Minibinder replacements against an SRPBCC family protein

The target was an SRPBCC family protein from Actinomycetota. Its site combined a helix rich in hydrophobic residues with nearby strands and loops, and included several lysines and arginines.

Target sequence: MKDRIETNRKISATPQAVWEIISDLESMGNLSPENSGGRWEKGVTGVEKGAIFRGKNKNGFRQWSTKVLITECEPPKKLSFSLRVGGKEWCEWSYQIDAVEDGCVVTESWIDMRTKLQEKIGWLVSGVSDRASHNLKNMEATLENLALLAESK

Starting minibinder, 89 residues: DEDEDEDEESDEPIPLPPGERREYIKKLRKLSKDYREIIKEMKAAGELTEEIIRMHRFFMRIFLRRMRRLGVDPEEVERQRRELEEALQ

A model of the two together, with the target as the first chain:
């Protein structure tokens, strides 16, 4: 059974403004504490279903890379991507943007697909022993940073 | 074709104080032993698919690189690599 963690936040900006920030994966390091950027695979120029982005991650001296496959892309409403290492899926990230009268509500979701072995490997690679609690905290920080960026326009 | 799964970890020496360095090396050595046992168990259970083998090779490279960055004897690192690869056979 997959474990699912999500959080949401009302943002006083349009869905399109929010979309432009979250869909810019190369700049995700401005939002996420753990991600330090990355690059689209050769021949890919932006977010679209089936596109692959190679993320770079860091925690102190620990560095690792991930492959991110875009699984849903419905601008400006929905972005989902599957995080894969060694061809094996580890989790799915999802952003849902729902328009409201004075802006939007953004829901960020993380679905944990790791086996117990993948959890142990992830701990040794990243240094994070409680990934769910760590991710919830980072997800809340990400939405806060997103709000600051989107509302400052 | 499988070169797209390359890790991007640095080759730079890891700047740890000597005590912490020794403890981390100890943990990596223990992990290598435990990892070989886990692989053998998965193989015996018929659970070692090509996808899982590819994942294990990816992480094996990271762990061996960290041993080198910590100054572990190159001959020991090569022995560990061979034993892990043999377990995956």
């Amino acid at each position: 059974m997959k474990d699912r963690i999500e959080t949401n936040r009302k943002i006083s900006a349009t869905p399109q403004a929010v979309w432009e920030i979250i869909s810019d994966l190369e700049s995700m390091g401005n939002l996420s504490p753990e991600n330090s950027g990355g690059r689209w695979e050769k021949g890919v120029t932006g977010v679209e279903k089936g596109a692959i982005f190679r993320g770079k991650n860091k925690n102190g001296f620990r560095q690792w890379s991930t492959k991110v496959l875009i699984t849903e892309c419905e601008p400006p409403k929905k972005l989902s991507f599957s995080l894969r290492v060694g061809g094996k899926e580890w989790c799915e990230w999802s952003y849902q943007i729902d328009a409201v009268e004075d802006g939007c509500v953004v829901t960020e979701s993380w679905i944990d697909m790791r086996t117990k072995l993948q959890e142990k490997i992830g701990w040794l690679v990243s240094g994070v022993s409680d990934r769910a609690s760590h991710n919830l905290k980072n997800m809340e920080a990400t939405l806060e940073n997103l709000a600051l960026l989107a509302e400052s326009k | 074709d499988e070169d797209e799964d390359e890790d991007e970890e640095s080759d730079e020496p890891i700047p740890l104080p000597p005590g912490e360095r020794r403890e981390y090396i100890k943990k990596l050595r223990k992990l290598s032993k435990d990892y070989r046992e886990i692989i053998k168990e998965m193989k015996a259970a018929g659970e070692l698919t090509e996808e899982i083998i590819r994942m294990h090779r990816f992480f094996m490279r990271i762990f061996l690189r960290r041993m080198r960055r910590l100054g572990v004897d190159p001959e020991e690192v090569e022995r560990q690599r061979r034993e892990l690869e043999e377990a995956l056979q």

All structures and outcomes here were model predictions, and none was tested experimentally. Replacements were made in the binder, and each variant was built from and compared with the reference, the best design up to that point.

Trial 1 made S10Y/Y24E/F59I, in the N-terminal loop, helix 1 and helix 2 respectively. The starting design could not be placed reliably on the target, so its contacts were unknown. With these replacements applied, binding was expected to persist about unchanged. The variant could not be placed either, and the start remained the reference.

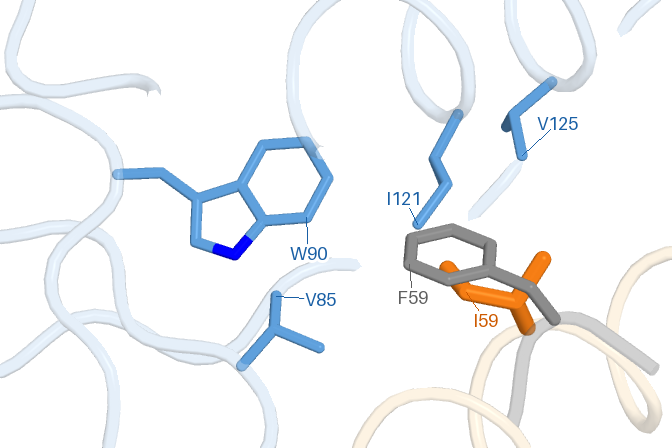
F59I near target Val85, Trp90, Ile121 and Val125, with the old side chain gray, the new one orange and target residues blue. Dashes in these pictures mark polar contacts in a single prediction; only those that persist from model to model count as bonds in the text.

Trial 2, E8N/Y24R, removed a loop charge and put a positive one on helix 1, at positions with no known partners. Modelled against the target, it gave a loss in affinity. No clear pose emerged, though a more positive binder may have suited this basic site poorly.

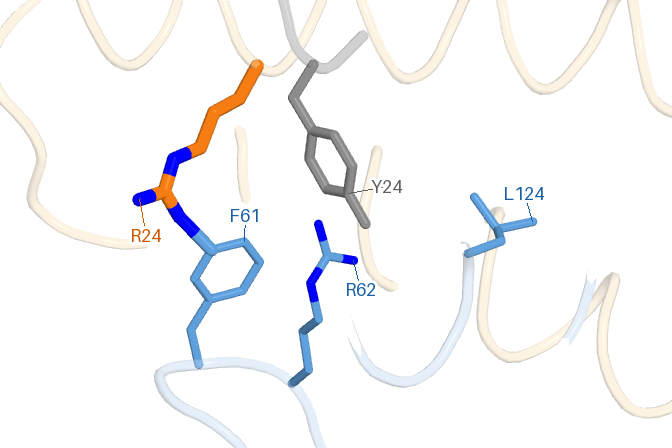
Y24R with target Phe61, Arg62 and Leu124.

Trial 3, G46D/H56L, changed a glycine between the helices and a histidine in helix 2, neither with assignable contacts. The variant showed essentially unchanged predicted binding. Its placement stayed uncertain.

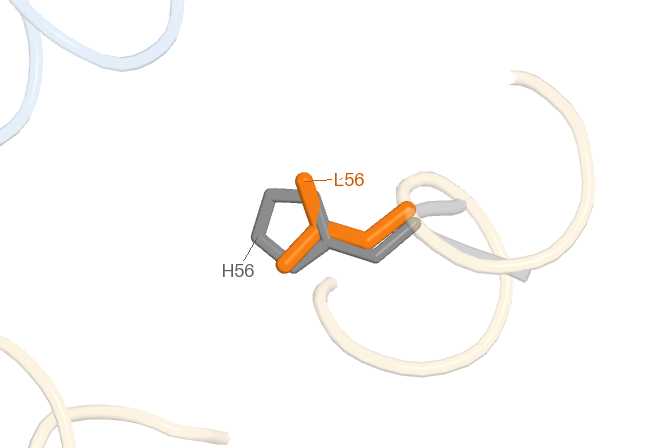
H56L, with the old binder laid onto the new pose and no target residue near enough to draw.

Trial 4 combined S10E/E51D/F59L/R66Q across the loop and helix 2, again without known contacts. I read the prediction as a loss for binding. There was no dependable structure to explain it.

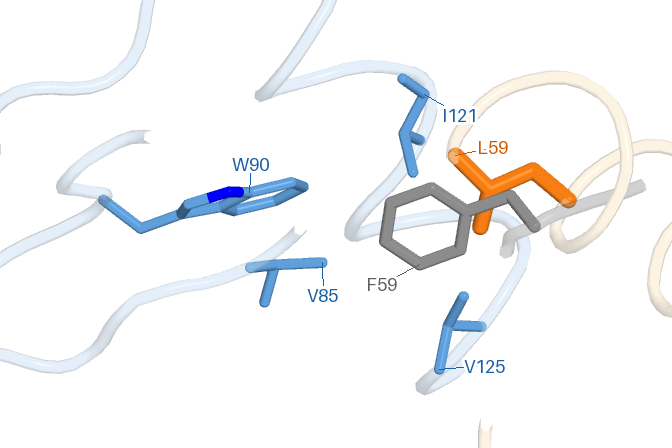
F59L with target Val85, Trp90, Ile121 and Val125.

Trial 5, E8Q/R69V, removed a loop acid and a helix 2 arginine, both with undetermined partners. With the pair applied, binding was expected to stay much the same. The pose remained unresolved.

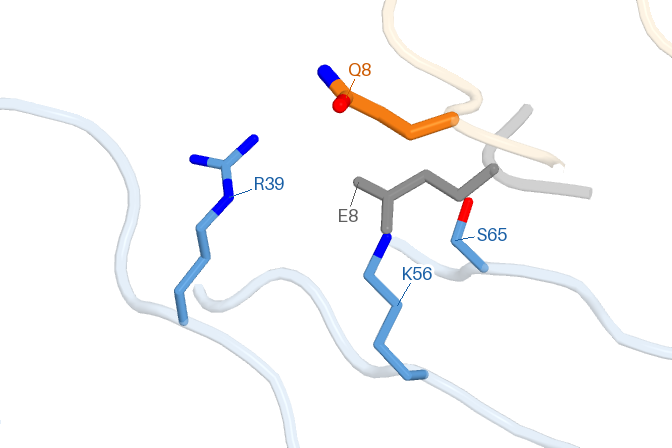
E8Q with target Arg39, Lys56 and Ser65.

Trial 6, S10Q/D34A/R66K, altered the loop and both helices, where contacts were still unknown. The computed result was a loss in affinity. No trustworthy pose accounted for it, and the start was still the reference.

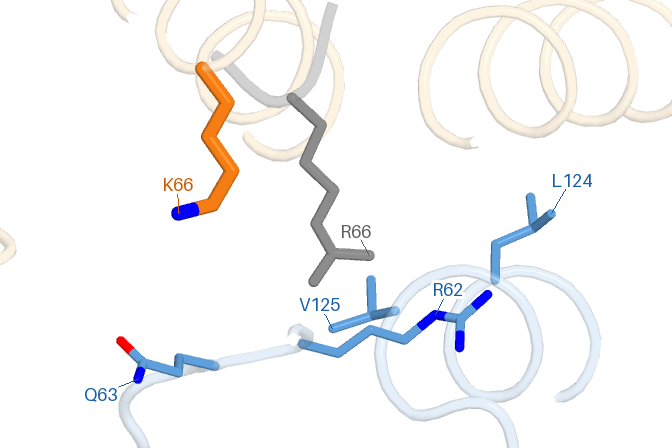
R66K with target Arg62, Gln63, Leu124 and Val125.

Trial 7, L31D/F59I, exchanged a helix 1 leucine for an acid and a helix 2 ring for a branched side chain. Neither old residue had known contacts. The variant showed far better predicted binding and became the reference. In a now credible pose, binder Asp31 formed a salt bridge with target Arg62, and binder Ile59 rested against target Ile121 and Val125. A charge pair beside a hydrophobic contact plausibly anchored the binder. F59I had brought no gain among other replacements in trial 1, but neither change was tested alone.

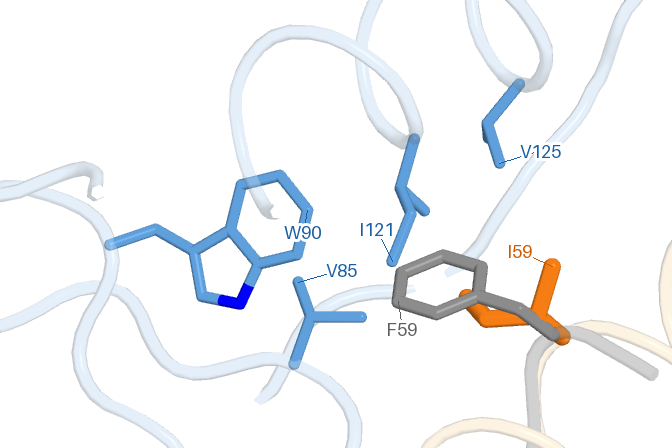
F59I with target Val85, Trp90, Ile121 and Val125.

Trial 8 made P15V/D34E/M55L/I59F. In the binder, Pro15 had no lasting contact, Asp34 touched target Leu124, Met55 met target Gly86, Lys88 and Ile121, and Ile59 met target Ile121 and Val125. As I saw it, this was a predicted gain for binding, and it became the reference. Binder Val15 stayed free, Leu55 kept the methionine's partners, Glu34 formed a salt bridge with target Lys120, and Phe59 covered target Ile121 and Leu124. The pose shifted, parting binder Asp31 from target Arg62 and bringing the binder's loop to target Phe61 and Ser65. The longer acid and broader ring may have fitted the target helix better, though their shares could not be separated.

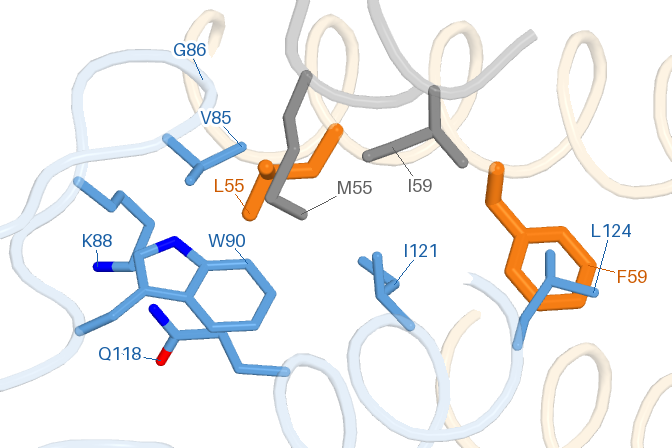
M55L/I59F with target Gly86, Lys88, Ile121, Leu124 and neighbours.

Trial 9 made D31L/M60V/I62V. Binder Asp31 by then paired with target Lys120 and touched Trp123. On binder helix 2, Met60 had no stable partner and Ile62 met target Leu124 and Val125. With these applied, binding was expected to strengthen, and the variant became the reference. Binder Leu31 lay against target Lys120, Trp123 and Leu124, while binder Val62 kept only target Leu124 and position 60 stayed free. Leucine probably suited this largely nonpolar patch, especially as binder Glu34 already paired with the lysine, but the valines may also have contributed.

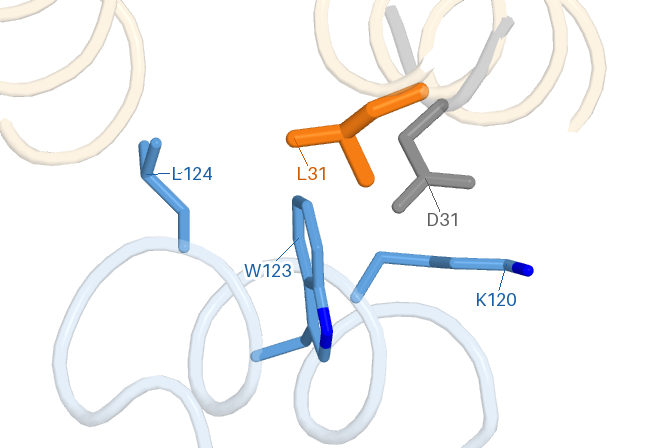
D31L with target Lys120, Trp123 and Leu124.

Trial 10 made E6R/E9T/F59V. Binder Glu6 had hydrogen-bonded to the backbone of target Ser65 and Gly86, binder Glu9 had touched target Arg62 and Gln63, and binder Phe59 had covered target Ile121 and Leu124. Modelled against the target, the variant lost affinity and was dropped. Both new loop residues disengaged, neighbouring Glu8 lost contacts, and Val59 reached only target Ile121. Either a less acidic loop or the smaller hydrophobe could have been responsible.

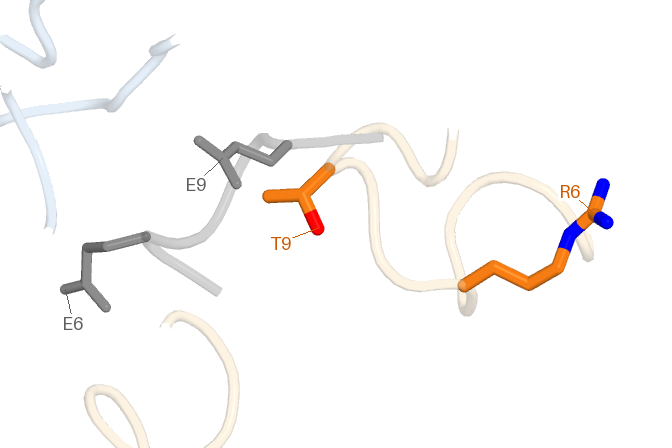
E6R/E9T, with the old binder laid onto the new pose and no target residue within drawing range.

Trial 11, E6N/E8V/E34Y, replaced three binder acids. Glu6 and Glu8 had paired backbone to backbone with target Ser65 and Gln63, and Glu34 had bridged to target Lys120. The variant showed roughly unchanged predicted binding and was not kept. Binder Asn6 preserved its backbone pairing, Val8 lost its own but still lay along the strand, and Tyr34 only grazed the lysine. The salt bridge therefore seemed dispensable in this combination.

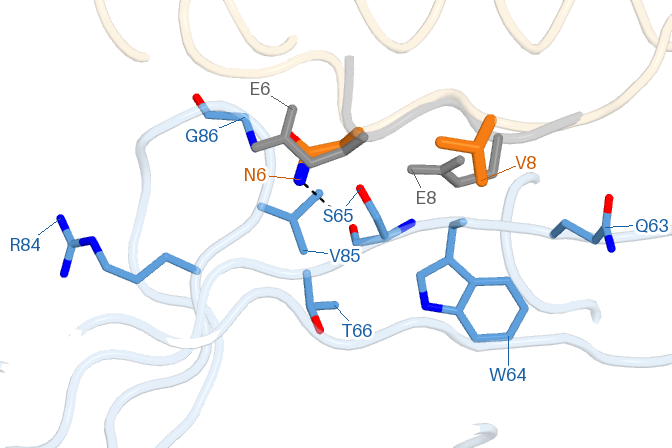
E6N/E8V with target Gln63, Trp64, Ser65, Val85, Gly86 and neighbours.

Trial 12, E6T/F58V, shortened binder Glu6, beside target Ser65, Val85 and Gly86, and binder Phe58, which spanned target Val85, Ile121 and Val125. With both applied, binding was expected to hold about level, so the reference stood. Binder Thr6 kept the backbone bond to target Ser65, while binder Val58 fell out of contact. New contacts from binder Leu55 to target Val85 and Trp90 may have compensated.

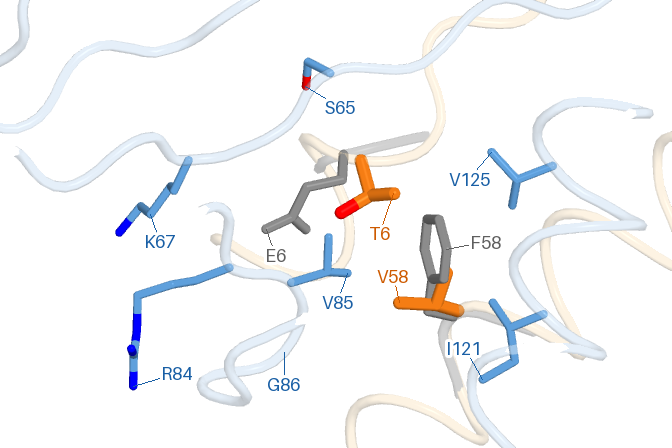
E6T/F58V with target Ser65, Val85, Ile121, Val125 and neighbours.

Trial 13 made I14F/Y35W/I38E/R69Y. Binder Ile14 and Arg69 had both engaged target Phe61. On binder helix 1, Tyr35 met target Leu117 and Ile121, and Ile38 met target Lys116, Leu117 and Lys120. I took the prediction as a large loss for binding, and the variant was dropped. It no longer had a reliable pose. Bulkier rings and a charge beside target Leu117 could have disrupted packing, but no single cause was isolated.

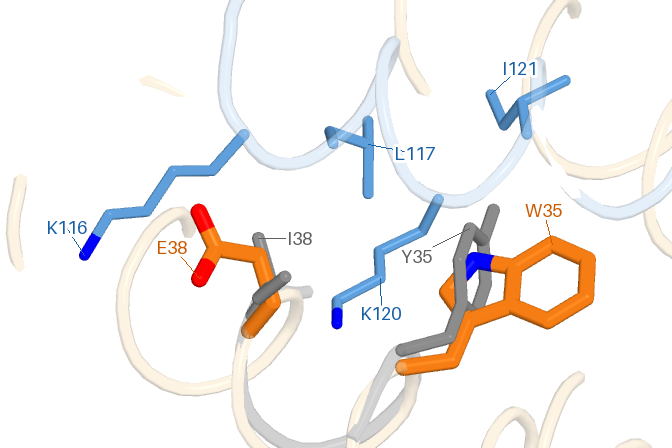
Y35W/I38E laid onto the earlier pose, with target Lys116, Leu117, Lys120 and Ile121.

Trial 14 made E2L/Y24T/L31Q. In the binder, Glu2 had brushed target Lys67, Tyr24 had met target Phe61 and Trp123, and Leu31 had met target Lys120, Trp123 and Leu124. The computed result was no real change in affinity, leaving the reference in place. Binder Leu2 reached target Val85 and Gly86, and Thr24 kept only target Phe61. Binder Gln31 retained most of the leucine's partners and hydrogen-bonded to the backbone of target Trp123. Gains and losses perhaps cancelled.

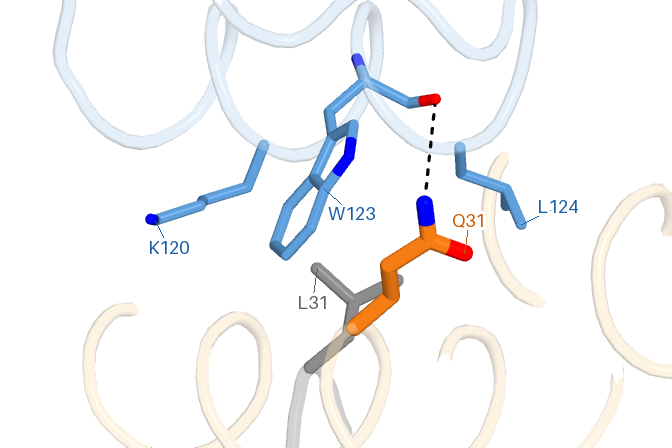
L31Q with target Lys120, Trp123 and Leu124.

Trial 15 made E2D/E8R/L16N/Y35F. Binder Glu2 and Leu16 had only marginal contacts, Glu8 lay along target Gln63, Trp64 and Ser65, and Tyr35 met target Leu117 and Ile121. The variant showed poorer predicted binding and was set aside. Binder Phe35 kept the tyrosine's partners, but Arg8 scarcely reached the strand, and Asp2 and Asn16 were free. A loosened loop was the likeliest explanation.

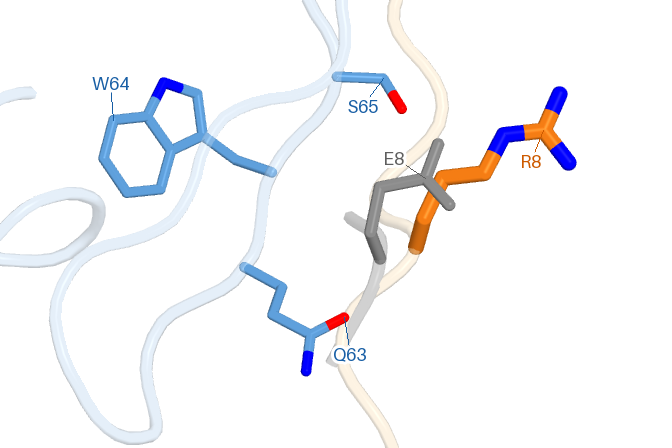
E8R with target Gln63, Trp64 and Ser65.

Trial 16, E8R/V62W/F63Y, changed the binder's strand-pairing Glu8 and two helix 2 residues resting on target Leu124. To my eye, this was a large predicted loss for binding. Binder Trp62 touched target Leu124 and Val125, but binder Arg8 and Tyr63 had no lasting contacts, and Glu6 lost its pairing with target Ser65. Loop release and crowding around target Leu124 may have added together.

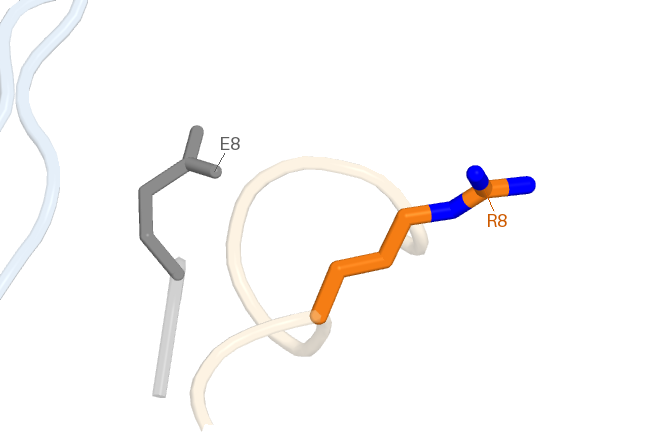
E8R, with the old binder laid onto the new pose and no target residue close enough to show.

The best design was that of trial 9, predicted to bind far better than the start. It carried P15V/D34E/M55L/M60V/I62V. Both replacements from trial 7 had reverted, so neither was needed for the final modelled interface.

Final sequence: DEDEDEDEESDEPIVLPPGERREYIKKLRKLSKEYREIIKEMKAAGELTEEIIRLHRFFVRVFLRRMRRLGVDPEEVERQRRELEEALQ

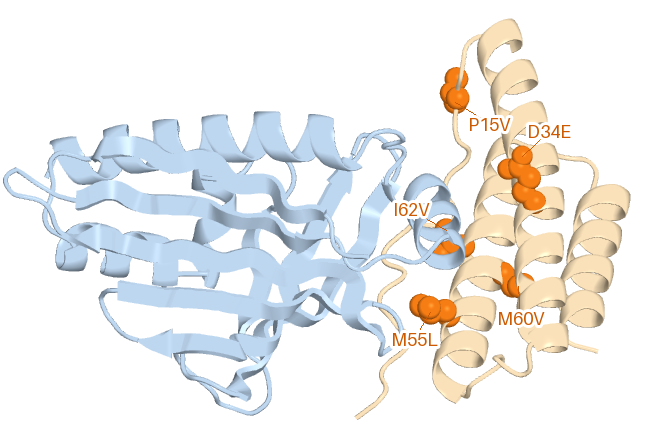
The final complex, with the target pale blue, the binder pale orange and side chains that differ from the start as orange spheres.

Overall, the predictions favored a nonpolar binder face over target Leu117, Ile121, Trp123 and Leu124, built from Leu31, Tyr35 and Ile38 on helix 1 and Leu55, Phe59, Val62 and Phe63 on helix 2. They also favored an acidic or neutral loop, with binder positions 6 and 8 lying along target Gln63 to Ser65 and at least one backbone pairing intact. Binder Ile14, Tyr24, Arg66 and Arg69 surrounded target Phe61. In the combinations tried, the binder tolerated glutamine at 31 and could spare the Glu34 salt bridge or the Phe58 ring. Judging only from grouped replacements, the changes to avoid were arginine at 6 or 8, an acid at 38 alongside larger rings at 14 and 35, and added bulk or polarity at 62 and 63.